Antibody Fv replacements against a PqqD family protein

The starting design was an antibody Fv modelled against a PqqD family protein from Bacillota.

Target: MTINRKDNIVCRKIHGSYFLIDISDNYSGDKCSLYEVNQTGMFIWNNIDGNKTIFDLSQLLKDAIIDDIDIEILHNDVSEFVSTLIQKNFLEV

Starting Fv: VH: EVQLQQSGAELVKPGASVKLSCTSSGFSPTKYSAQWVKQRPEEGLEWIGRINLVIDLLKYDPKFQGKATITVDTSSNTAYLQLNSLTSEDTALYYCTRKEKKDGKLSEYWGQGTLVTVSA VL: DIQMTQSPASLSASVGETVTITCRASGNIKKTLSWFQQKQGKSPQLLVYSASKLADGVPSRFSGSGSGTQYSLKINSLQPEDFGTYYCQHSSTYPRTFGGGTKLEIK

Predicted complex (target, then binder):
């Protein structure tokens, strides 16, 4: 299963923290949806391009970390993060 | 050949700052990740922090927050550790380390260490 | 923060003996544990990563094991070059704390 980012979701760095922001909220009233992501979440988000599976993203993260970490741990973490993005309606499935 | 070459020993006064360097050769230029480790005389190892430019990560042990600053100059493959407001407790040997993945195996390389002596 | 408790703090043994050094983590580190050897006057060298994987060039008399919060480094048939101090370090989360070290001395 491949996933893609929705066009109306932008990533911004505000006071040293990263946020994913739905810039189409003009239609849904005045409440802005902000989702704070850590550096790992920002890396995953930036690598979602419509051509990668959760396993592909997990392998990219493992390679980028250059560290002693189990791919299964990363795969679980990436899956959880992607599920949250789907729940927040930030991804096209 | 993979090498980490650290700057020479420093003798400094309390309250001063010092900036240590660690120059890499033989590593991939596009995947920069480095760590710094402190070892006081006759004591164990303390992890200071890590920088990873691929994932825009910079983390410190809380004990070194405000004390240490890690930076990297990718054009020269050099990591830096700046130590501020030096006290006698900062007298230690400081190592830089980098990891590399080769043939599916993880390797970890350590510099020779830089001795910082803080003396009145 | 995860604390690493390493034991024993020091150990005397004869060449040819088998020794075991242990590390206990204050939380589950999911086998993200490394062992280092530091000979006097030298930089640390990686021996074991992922709890049980030997680093390149490390003799097979070294072996690591463990899971969860309990980890061990075993050295079979000690050799003269095995003297020094051994450290564990976890990498499951930040900070990546080291154990307090085990000084291995010849009896």
């Amino acid at each position: 299963m491949t996933i893609n980012r929705k066009d109306n979701i932008v990533c911004r760095k505000i006071h040293g923290s990263y946020f994913l922001i739905d810039i189409s909220d003009n239609y849904s009233g005045d409440k802005c949806s902000l989702y704070e992501v850590n550096q790992t979440g920002m890396f995953i988000w930036n690598n979602i391009d419509g051509n990668k599976t959760i396993f592909d993203l997990s392998q990219l993260l493992k390679d980028a970390i250059i560290d002693d970490i189990d791919i299964e741990i990363l795969h679980n973490d990436v899956s959880e993060f992607v599920s949250t993005l789907i729940q927040k309606n930030f991804l096209e499935v | 050949e993979v090498q980490l070459q650290q700057s020479g020993a420093e003798l400094v006064k309390p309250g001063a700052s010092v900036k240590l360097s660690c120059t890499s050769s033989g590593f991939s230029p596009t995947k920069y990740s480095a760590q710094w480790v402190k070892q006081r005389p006759e004591e164990g190892l303390e992890w200071i922090g890590r920088i990873n430019l691929v994932i825009d990560l910079l983390k410190y042990d809380p004990k070194f927050q405000g004390k240490a600053t890690i930076t990297v100059d990718t054009s020269s493959n050099t990591a830096y550790l700046q130590l501020n407001s030096l006290t006698s407790e900062d007298t230690a040997l400081y190592y830089c380390t980098r990891k590399e993945k080769k043939d599916g195996k993880l390797s970890e390389y350590w510099g020779q260490g830089t001795l910082v002596t803080v003396s009145a | 923060d995860i604390q690493m408790t390493q034991s024993p703090a020091s150990l005397s043994a004869s060449v040819g003996e088998t020794v075991t050094i242990t590390c206990r983590a204050s939380g589950n580190i999911k086998k993200t544990l490394s062992w280092f050897q530091q000979k006097q006057g030298k930089s640390p060298q990686l021996l074991v990563y992922s709890a049980s994987k030997l680093a390149d060039g490390v003799p097979s008399r070294f072996s690591g094991s463990g899971s969860g919060t309990q980890y061990s480094l075993k050295i079979n048939s000690l050799q003269p070059e095995d003297f020094g101090t051994y450290y564990c370090q976890h990498s499951s989360t930040y900070p990546r704390t080291f154990g307090g070290g085990t000084k291995l001395e010849i009896k």

Numbering runs sequentially along each chain. H: and L: mark the heavy and light chains, and unprefixed residues are the target's. All structures and binding effects here, however plausible, are only predictions.

The Fv sat over the target's loop from Ile66 to Asp70 and the neighbouring helices. H:Lys99 and L:Arg96 formed salt bridges with Asp67, while L:Tyr49, L:Ser50 and L:Ser91 gathered around Asp68. CDR-H2 lay against Gln39, Phe43, Ala64 and Ile65. Each mutant was compared with the parent sequence, meaning the best design up to then.

1. For L:Tyr49 to Ile with L:Ser50 to Lys, the computed call was flat binding, and the parent stayed. Packing on Asp68 faded at L:49, and the serine's hydrogen bonds to it disappeared. The lysine packed on Asp68 and paired with Asp70 but sat near positive Lys62, so gains and losses may have cancelled.

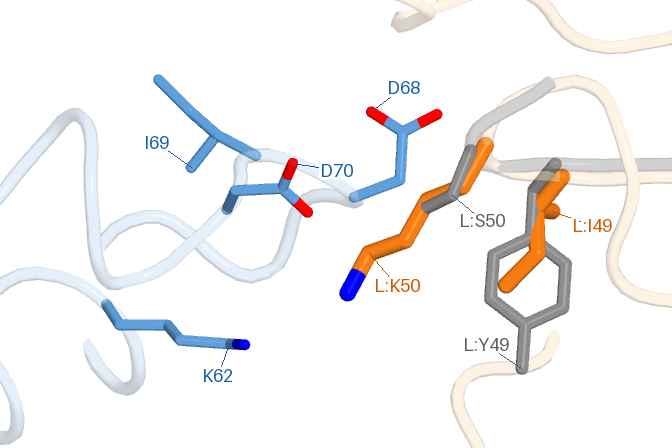
L:Ser50 to Lys and L:Tyr49 to Ile by Lys62, Asp68 and Asp70, with old side chains gray, new ones orange and target residues blue. Only one of the repeated predictions is pictured each time, with dashes for its possible hydrogen bonds; the text counts only contacts that most of the models share.

2. Given H:Ser33 to Asp, H:Lys101 to Arg and L:Lys30 to Arg, the mutant was expected to surpass the parent, and it took over. H:Arg101 remained near Lys62 but added packing there and a hydrogen bond to the Asp67 backbone. L:Arg30 kept Ile73 and gained a salt bridge with Asp77, while H:Asp33 only grazed the target. Arginine's reach plausibly helped, though no replacement was tested alone.

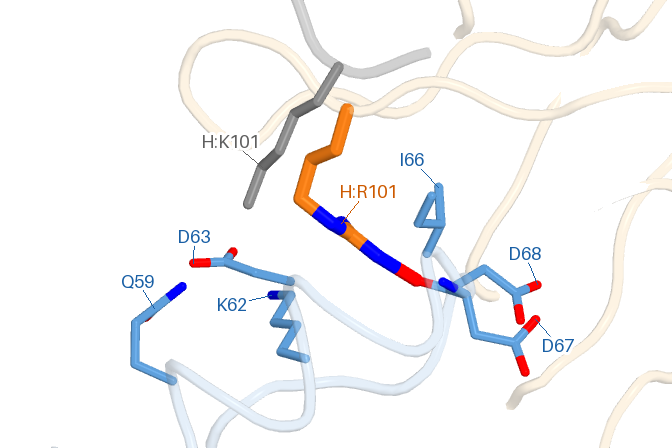
H:Lys101 to Arg near Lys62, Ile66 and Asp67.

3. With H:Asp56 to Val and L:Ser91 to Asn, binding was predicted to be poorer. The aspartate had paired with Lys13 and hydrogen-bonded to Tyr18, and valine could do neither. L:Asn91 preserved a hydrogen bond to Asp68, making the heavy-chain replacement the likelier cause.

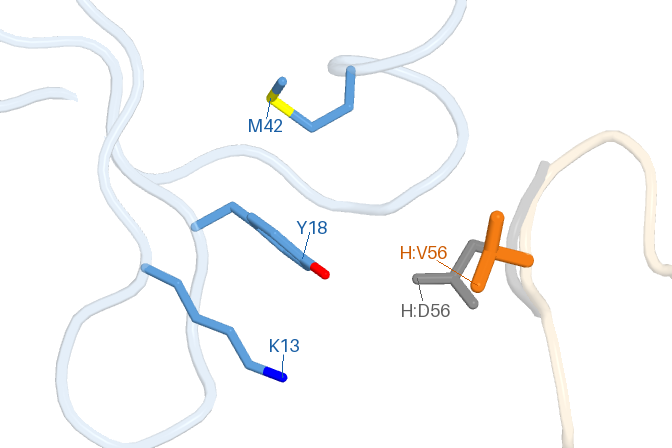
H:Asp56 to Val near Lys13, Tyr18 and Met42.

4. In the presence of H:Arg101 to Ser and L:Ser34 to Asp, modelled binding appeared unaffected, so the parent was kept. H:Ser101 gave up the arginine's contacts, and L:Asp34 lost the serine's hydrogen bond to Asp68. Relief of repulsion from Lys62 may have compensated, but the contacts did not clearly explain the tie.

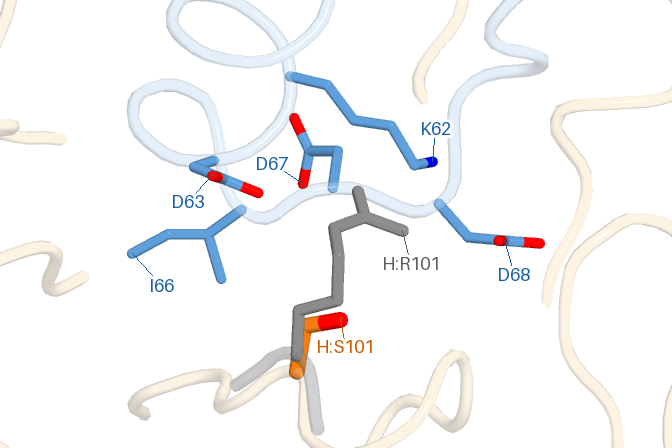
H:Arg101 to Ser near Lys62, Ile66 and Asp67.

5. Together, H:Asp33 to Ile, H:Asp56 to Lys and H:Leu106 to Phe strongly disfavored predicted binding. The mutant could not be placed reliably, so its contacts were unknown. Lysine where an acid had paired with Lys13 could be repulsive, and phenylalanine might crowd the leucine's spot on Ile66 and Asp68.

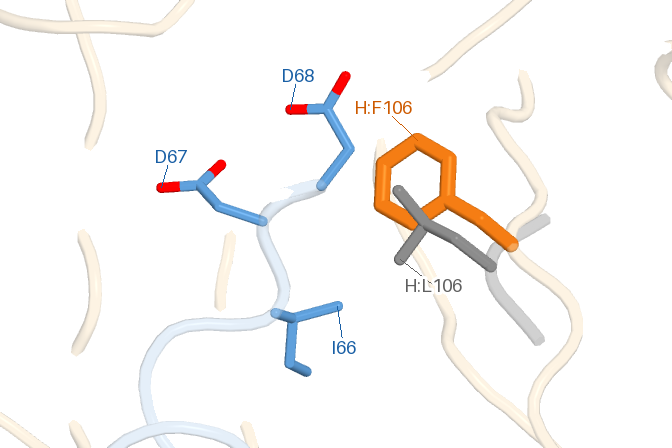
H:Leu106 to Phe near Ile66, Asp67 and Asp68.

6. Here's what H:Asp33 to Trp and L:Ser34 to Arg did: they lowered predicted affinity. Tryptophan packed on Ile66, and arginine traded a hydrogen bond to Asp68 for salt bridges with Asp67 and Asp68. Those apparent gains left the drop unexplained, although fitting such large side chains beside the loop may have been costly.

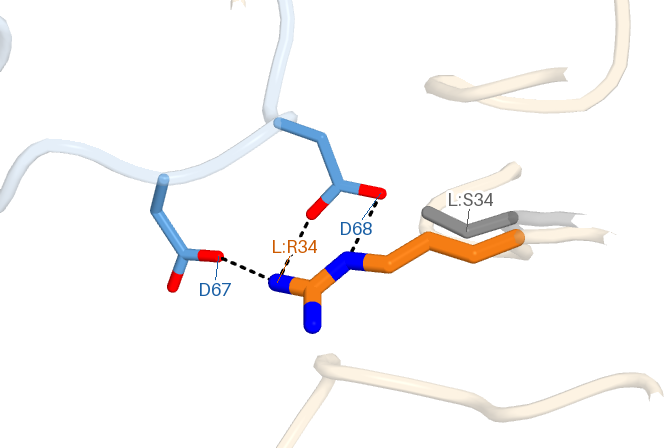
L:Ser34 to Arg near Asp67 and Asp68.

7. The call for H:Leu106 to Asn with L:Thr32 to Phe was that predicted binding went down. Asparagine swapped packing on Ile66 for a hydrogen bond to its backbone, and phenylalanine touched Ile69 as threonine had. L:Arg30 lost both Ile73 and Asp77, which may have outweighed the new salt bridge from H:Arg101 to Asp68.

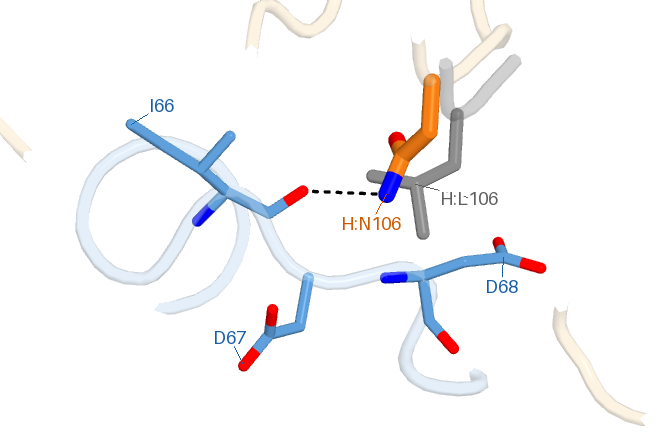
H:Leu106 to Asn near Ile66, Asp67 and Asp68.

8. Given H:Arg101 to Tyr and L:Thr32 to Ile, the mutant was expected to beat the parent, and it became the new one. Tyrosine kept the bond to the Asp67 backbone and hydrogen-bonded to Lys62, replacing a like-charge encounter. L:Ile32 extended the packing from Ile69 to Ile73, a natural match of aliphatic side chains. Either could have contributed.

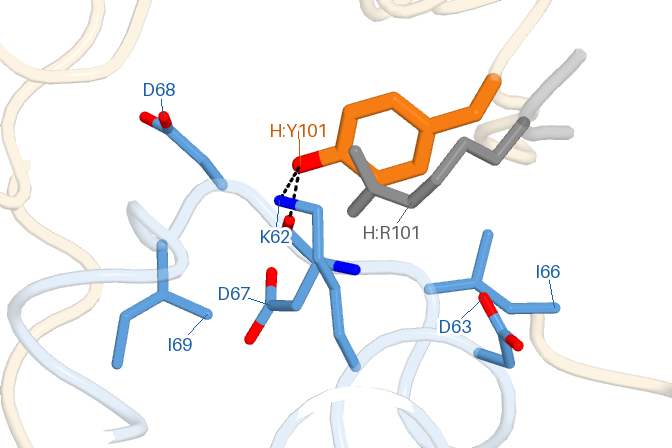
H:Arg101 to Tyr near Lys62, Asp67 and Asp68.

9. With L:Thr93 to Ile and L:Pro95 to Ser, binding was predicted to be better, and both were carried forward. Neither old residue had held a steady contact. L:Ile93 now packed against Thr40, Ile65 and Ile69, probably covering a largely nonpolar patch. L:Ser95 stayed off the target, though it could have acted through loop shape.

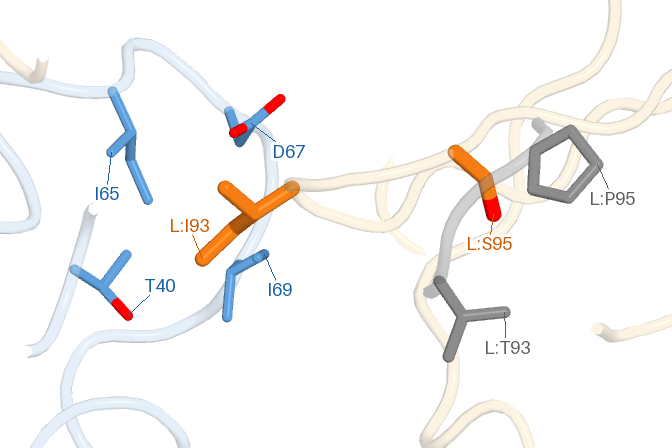
L:Thr93 to Ile and L:Pro95 to Ser near Thr40, Ile65 and Ile69, with the old binder laid onto the new pose.

10. In the presence of H:Tyr101 to Arg and L:Ser92 to Asp, computed binding appeared about the same, and the parent stood. Arginine retained the bond to the Asp67 backbone but lost the packing there and again approached Lys62. L:Asp92 merely brushed Ile69. The tie hinted that L:Ile32 had mattered more than the tyrosine in mutant 8.

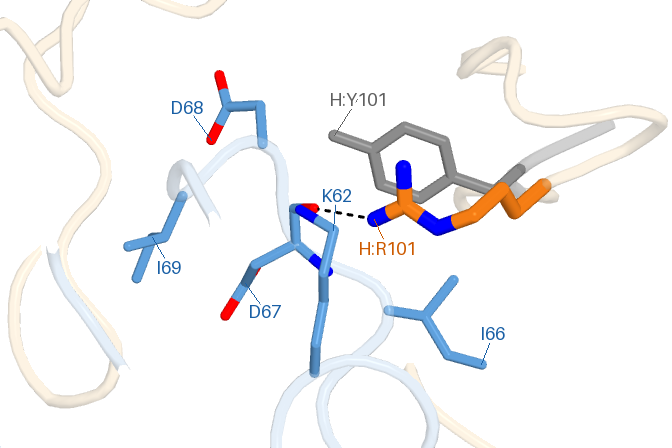
H:Tyr101 to Arg near Lys62, Asp67 and Ile69.

11. Combining H:Pro29 to Thr with H:Tyr101 to Arg had a neutral influence on predicted binding, and neither was kept. H:29 made no lasting contact either way. Arginine now bonded to the backbone of Lys62, Ile66 and Asp67 and paired with Asp63, while H:Ile55 lost Gln39 and Ile65. Extra polar contacts did not add up to a gain.

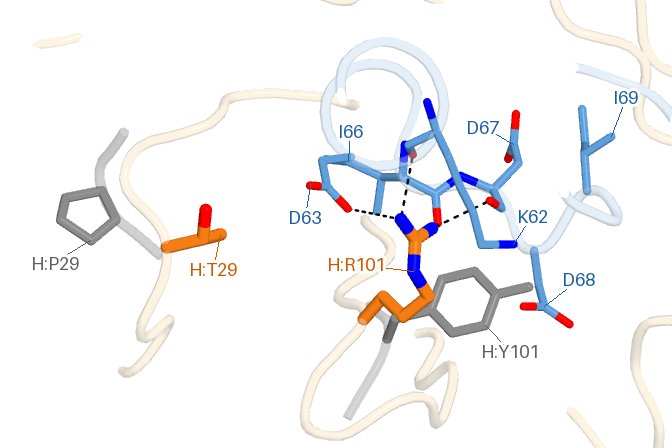
H:Tyr101 to Arg and H:Pro29 to Thr, shown with Lys62, Asp63, Ile66 and Asp67.

12. Here's what H:Asp56 to Leu and L:Tyr94 to Gly did: they sharply lowered predicted affinity. Leucine forfeited the links to Lys13 and Tyr18. The tyrosine had packed and hydrogen-bonded along Asn38, Gln39 and Thr40, and glycine kept none of that. The drop exceeded mutant 3's, suggesting that losing the tyrosine carried its own cost.

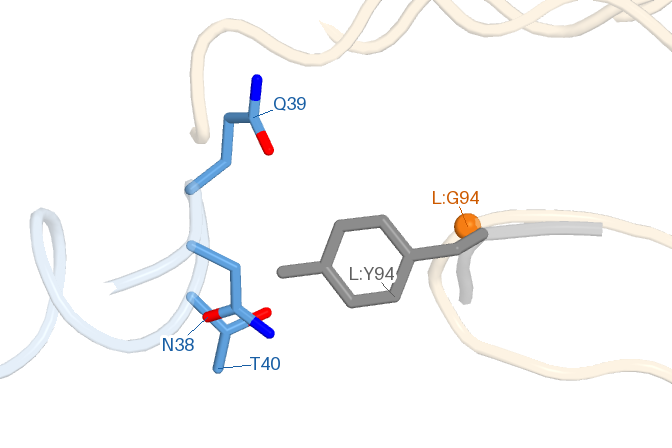
L:Tyr94 to Gly near Asn38, Gln39 and Thr40.

13. For H:Asp33 to Phe with L:Tyr49 to Asn, the computed call was binding far down. Phenylalanine only skimmed Ile65 and Ile66, like the aspartate, and asparagine lost most of the packing on Asp68. H:Ile55 also slipped off Gln39 and Ile65, and L:Arg30 lost Asp77. Since mutant 1 had tolerated losing L:Tyr49, bulk at H:33 was a reasonable suspect.

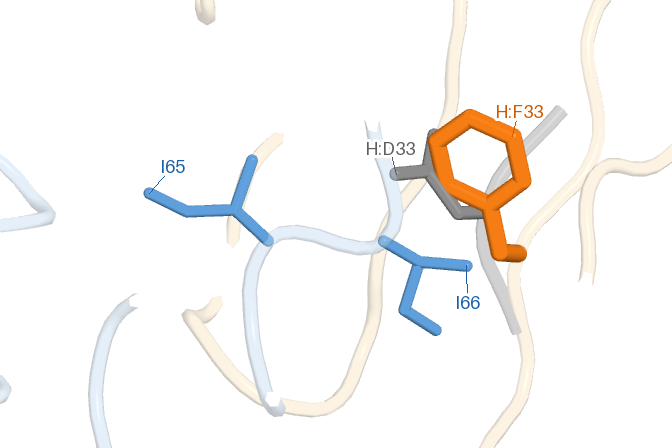
H:Asp33 to Phe near Ile65 and Ile66.

14. Given H:Asp56 to Ile, L:Arg30 to Ser and L:Ile32 to Asp, the mutant was expected to fall far short of the parent. The heavy chain lost Lys13 and Tyr18, while the two light-chain positions let go of Ile69, Ile73 and Asp77. An aspartate was probably a poor match for those isoleucines, but the costs could not be separated.

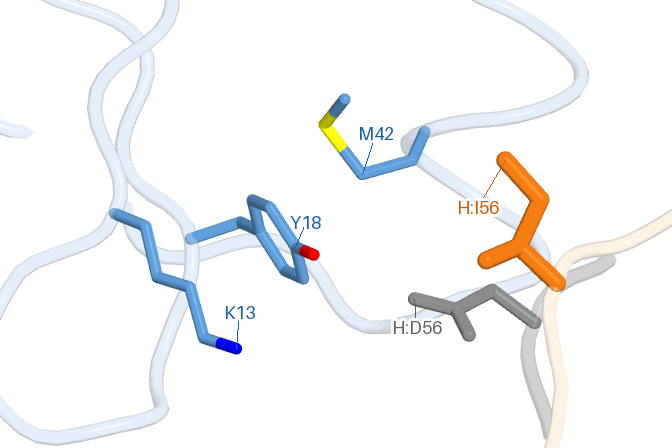
H:Asp56 to Ile near Lys13, Tyr18 and Met42.

15. With H:Lys31 to Leu, H:Ile55 to Gly and L:Tyr94 to Lys, binding was predicted to be much poorer. No dependable pose emerged. In the parent, H:Lys31 had held the Asp63 backbone and Ile66, and H:Ile55 had packed on Gln39, Phe43 and Ile65. Removing these along with the tyrosine presumably left too little support.

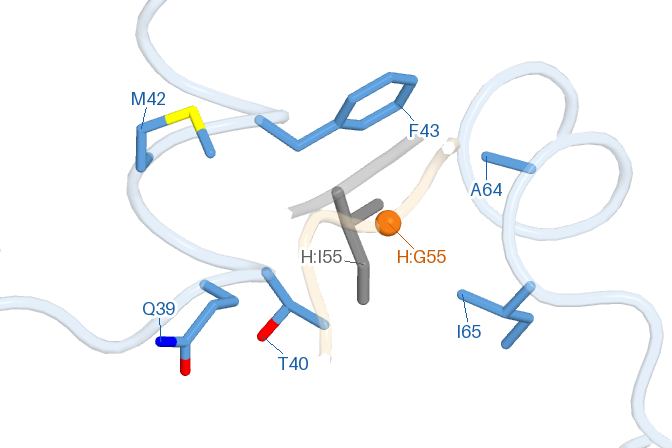
H:Ile55 to Gly near Gln39, Phe43 and Ile65, with the mutant laid onto the earlier design's pose.

16. In the presence of H:Asp33 to Tyr, L:Ile93 to Phe and L:Tyr94 to Gln, modelled binding appeared greatly diminished. H:Tyr33 gained packing on Ile66, but L:Phe93 kept only Ile65, and L:Gln94 did not take over the tyrosine's contacts. The weakened CDR-L3 footprint was a likely cause, perhaps compounded by bulk at H:33.

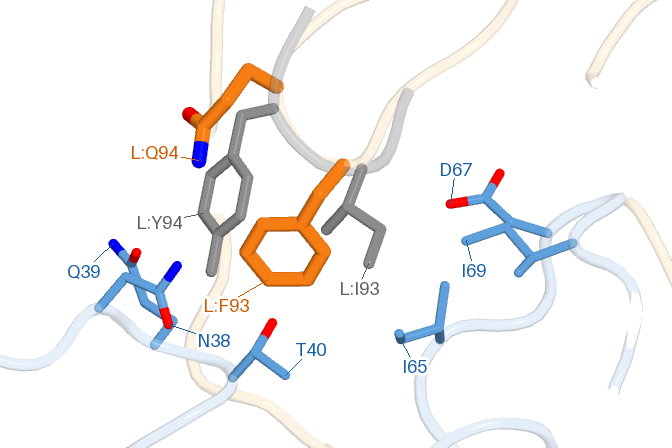
L:Ile93 to Phe and L:Tyr94 to Gln near Asn38, Thr40, Ile65 and Ile69.

The best design overall was mutant 9, carrying H:Asp33, H:Tyr101, L:Arg30, L:Ile32, L:Ile93 and L:Ser95. It was predicted to bind far better than the start, with moderate confidence in its interface.

Final Fv: VH: EVQLQQSGAELVKPGASVKLSCTSSGFSPTKYDAQWVKQRPEEGLEWIGRINLVIDLLKYDPKFQGKATITVDTSSNTAYLQLNSLTSEDTALYYCTRKEYKDGKLSEYWGQGTLVTVSA VL: DIQMTQSPASLSASVGETVTITCRASGNIRKILSWFQQKQGKSPQLLVYSASKLADGVPSRFSGSGSGTQYSLKINSLQPEDFGTYYCQHSSIYSRTFGGGTKLEIK

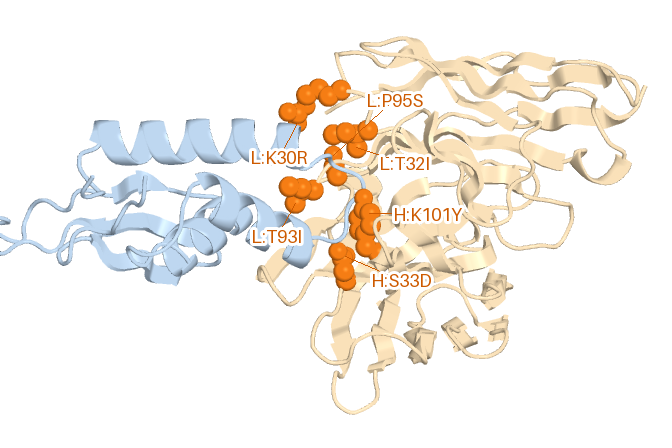
The final complex, with the target pale blue, the binder pale orange and side chains that differ from the start as orange spheres.

The predictions favored surrounding the acidic loop with suitable partners: H:Arg50, H:Lys99 and L:Arg96 for Asp67, small hydrogen-bonding residues at L:34 and L:50 for Asp68, and L:Lys53 for Asp70. Further out, they favored an acid at H:56 for Lys13 and Tyr18, tyrosine at L:94 along Asn38 to Thr40, and arginine at L:30 for Asp77. The nonpolar surface of Phe43, Ile65, Ile69 and Ile73 suited isoleucines at H:55, L:93 and L:32, while H:101 accepted varied side chains.

As the replacements came in groups, these preferences remain inferences. The predictions argued against large hydrophobic residues at H:33, against giving up H:Asp56 or L:Tyr94, and against assuming that another salt bridge to the acidic loop would improve binding.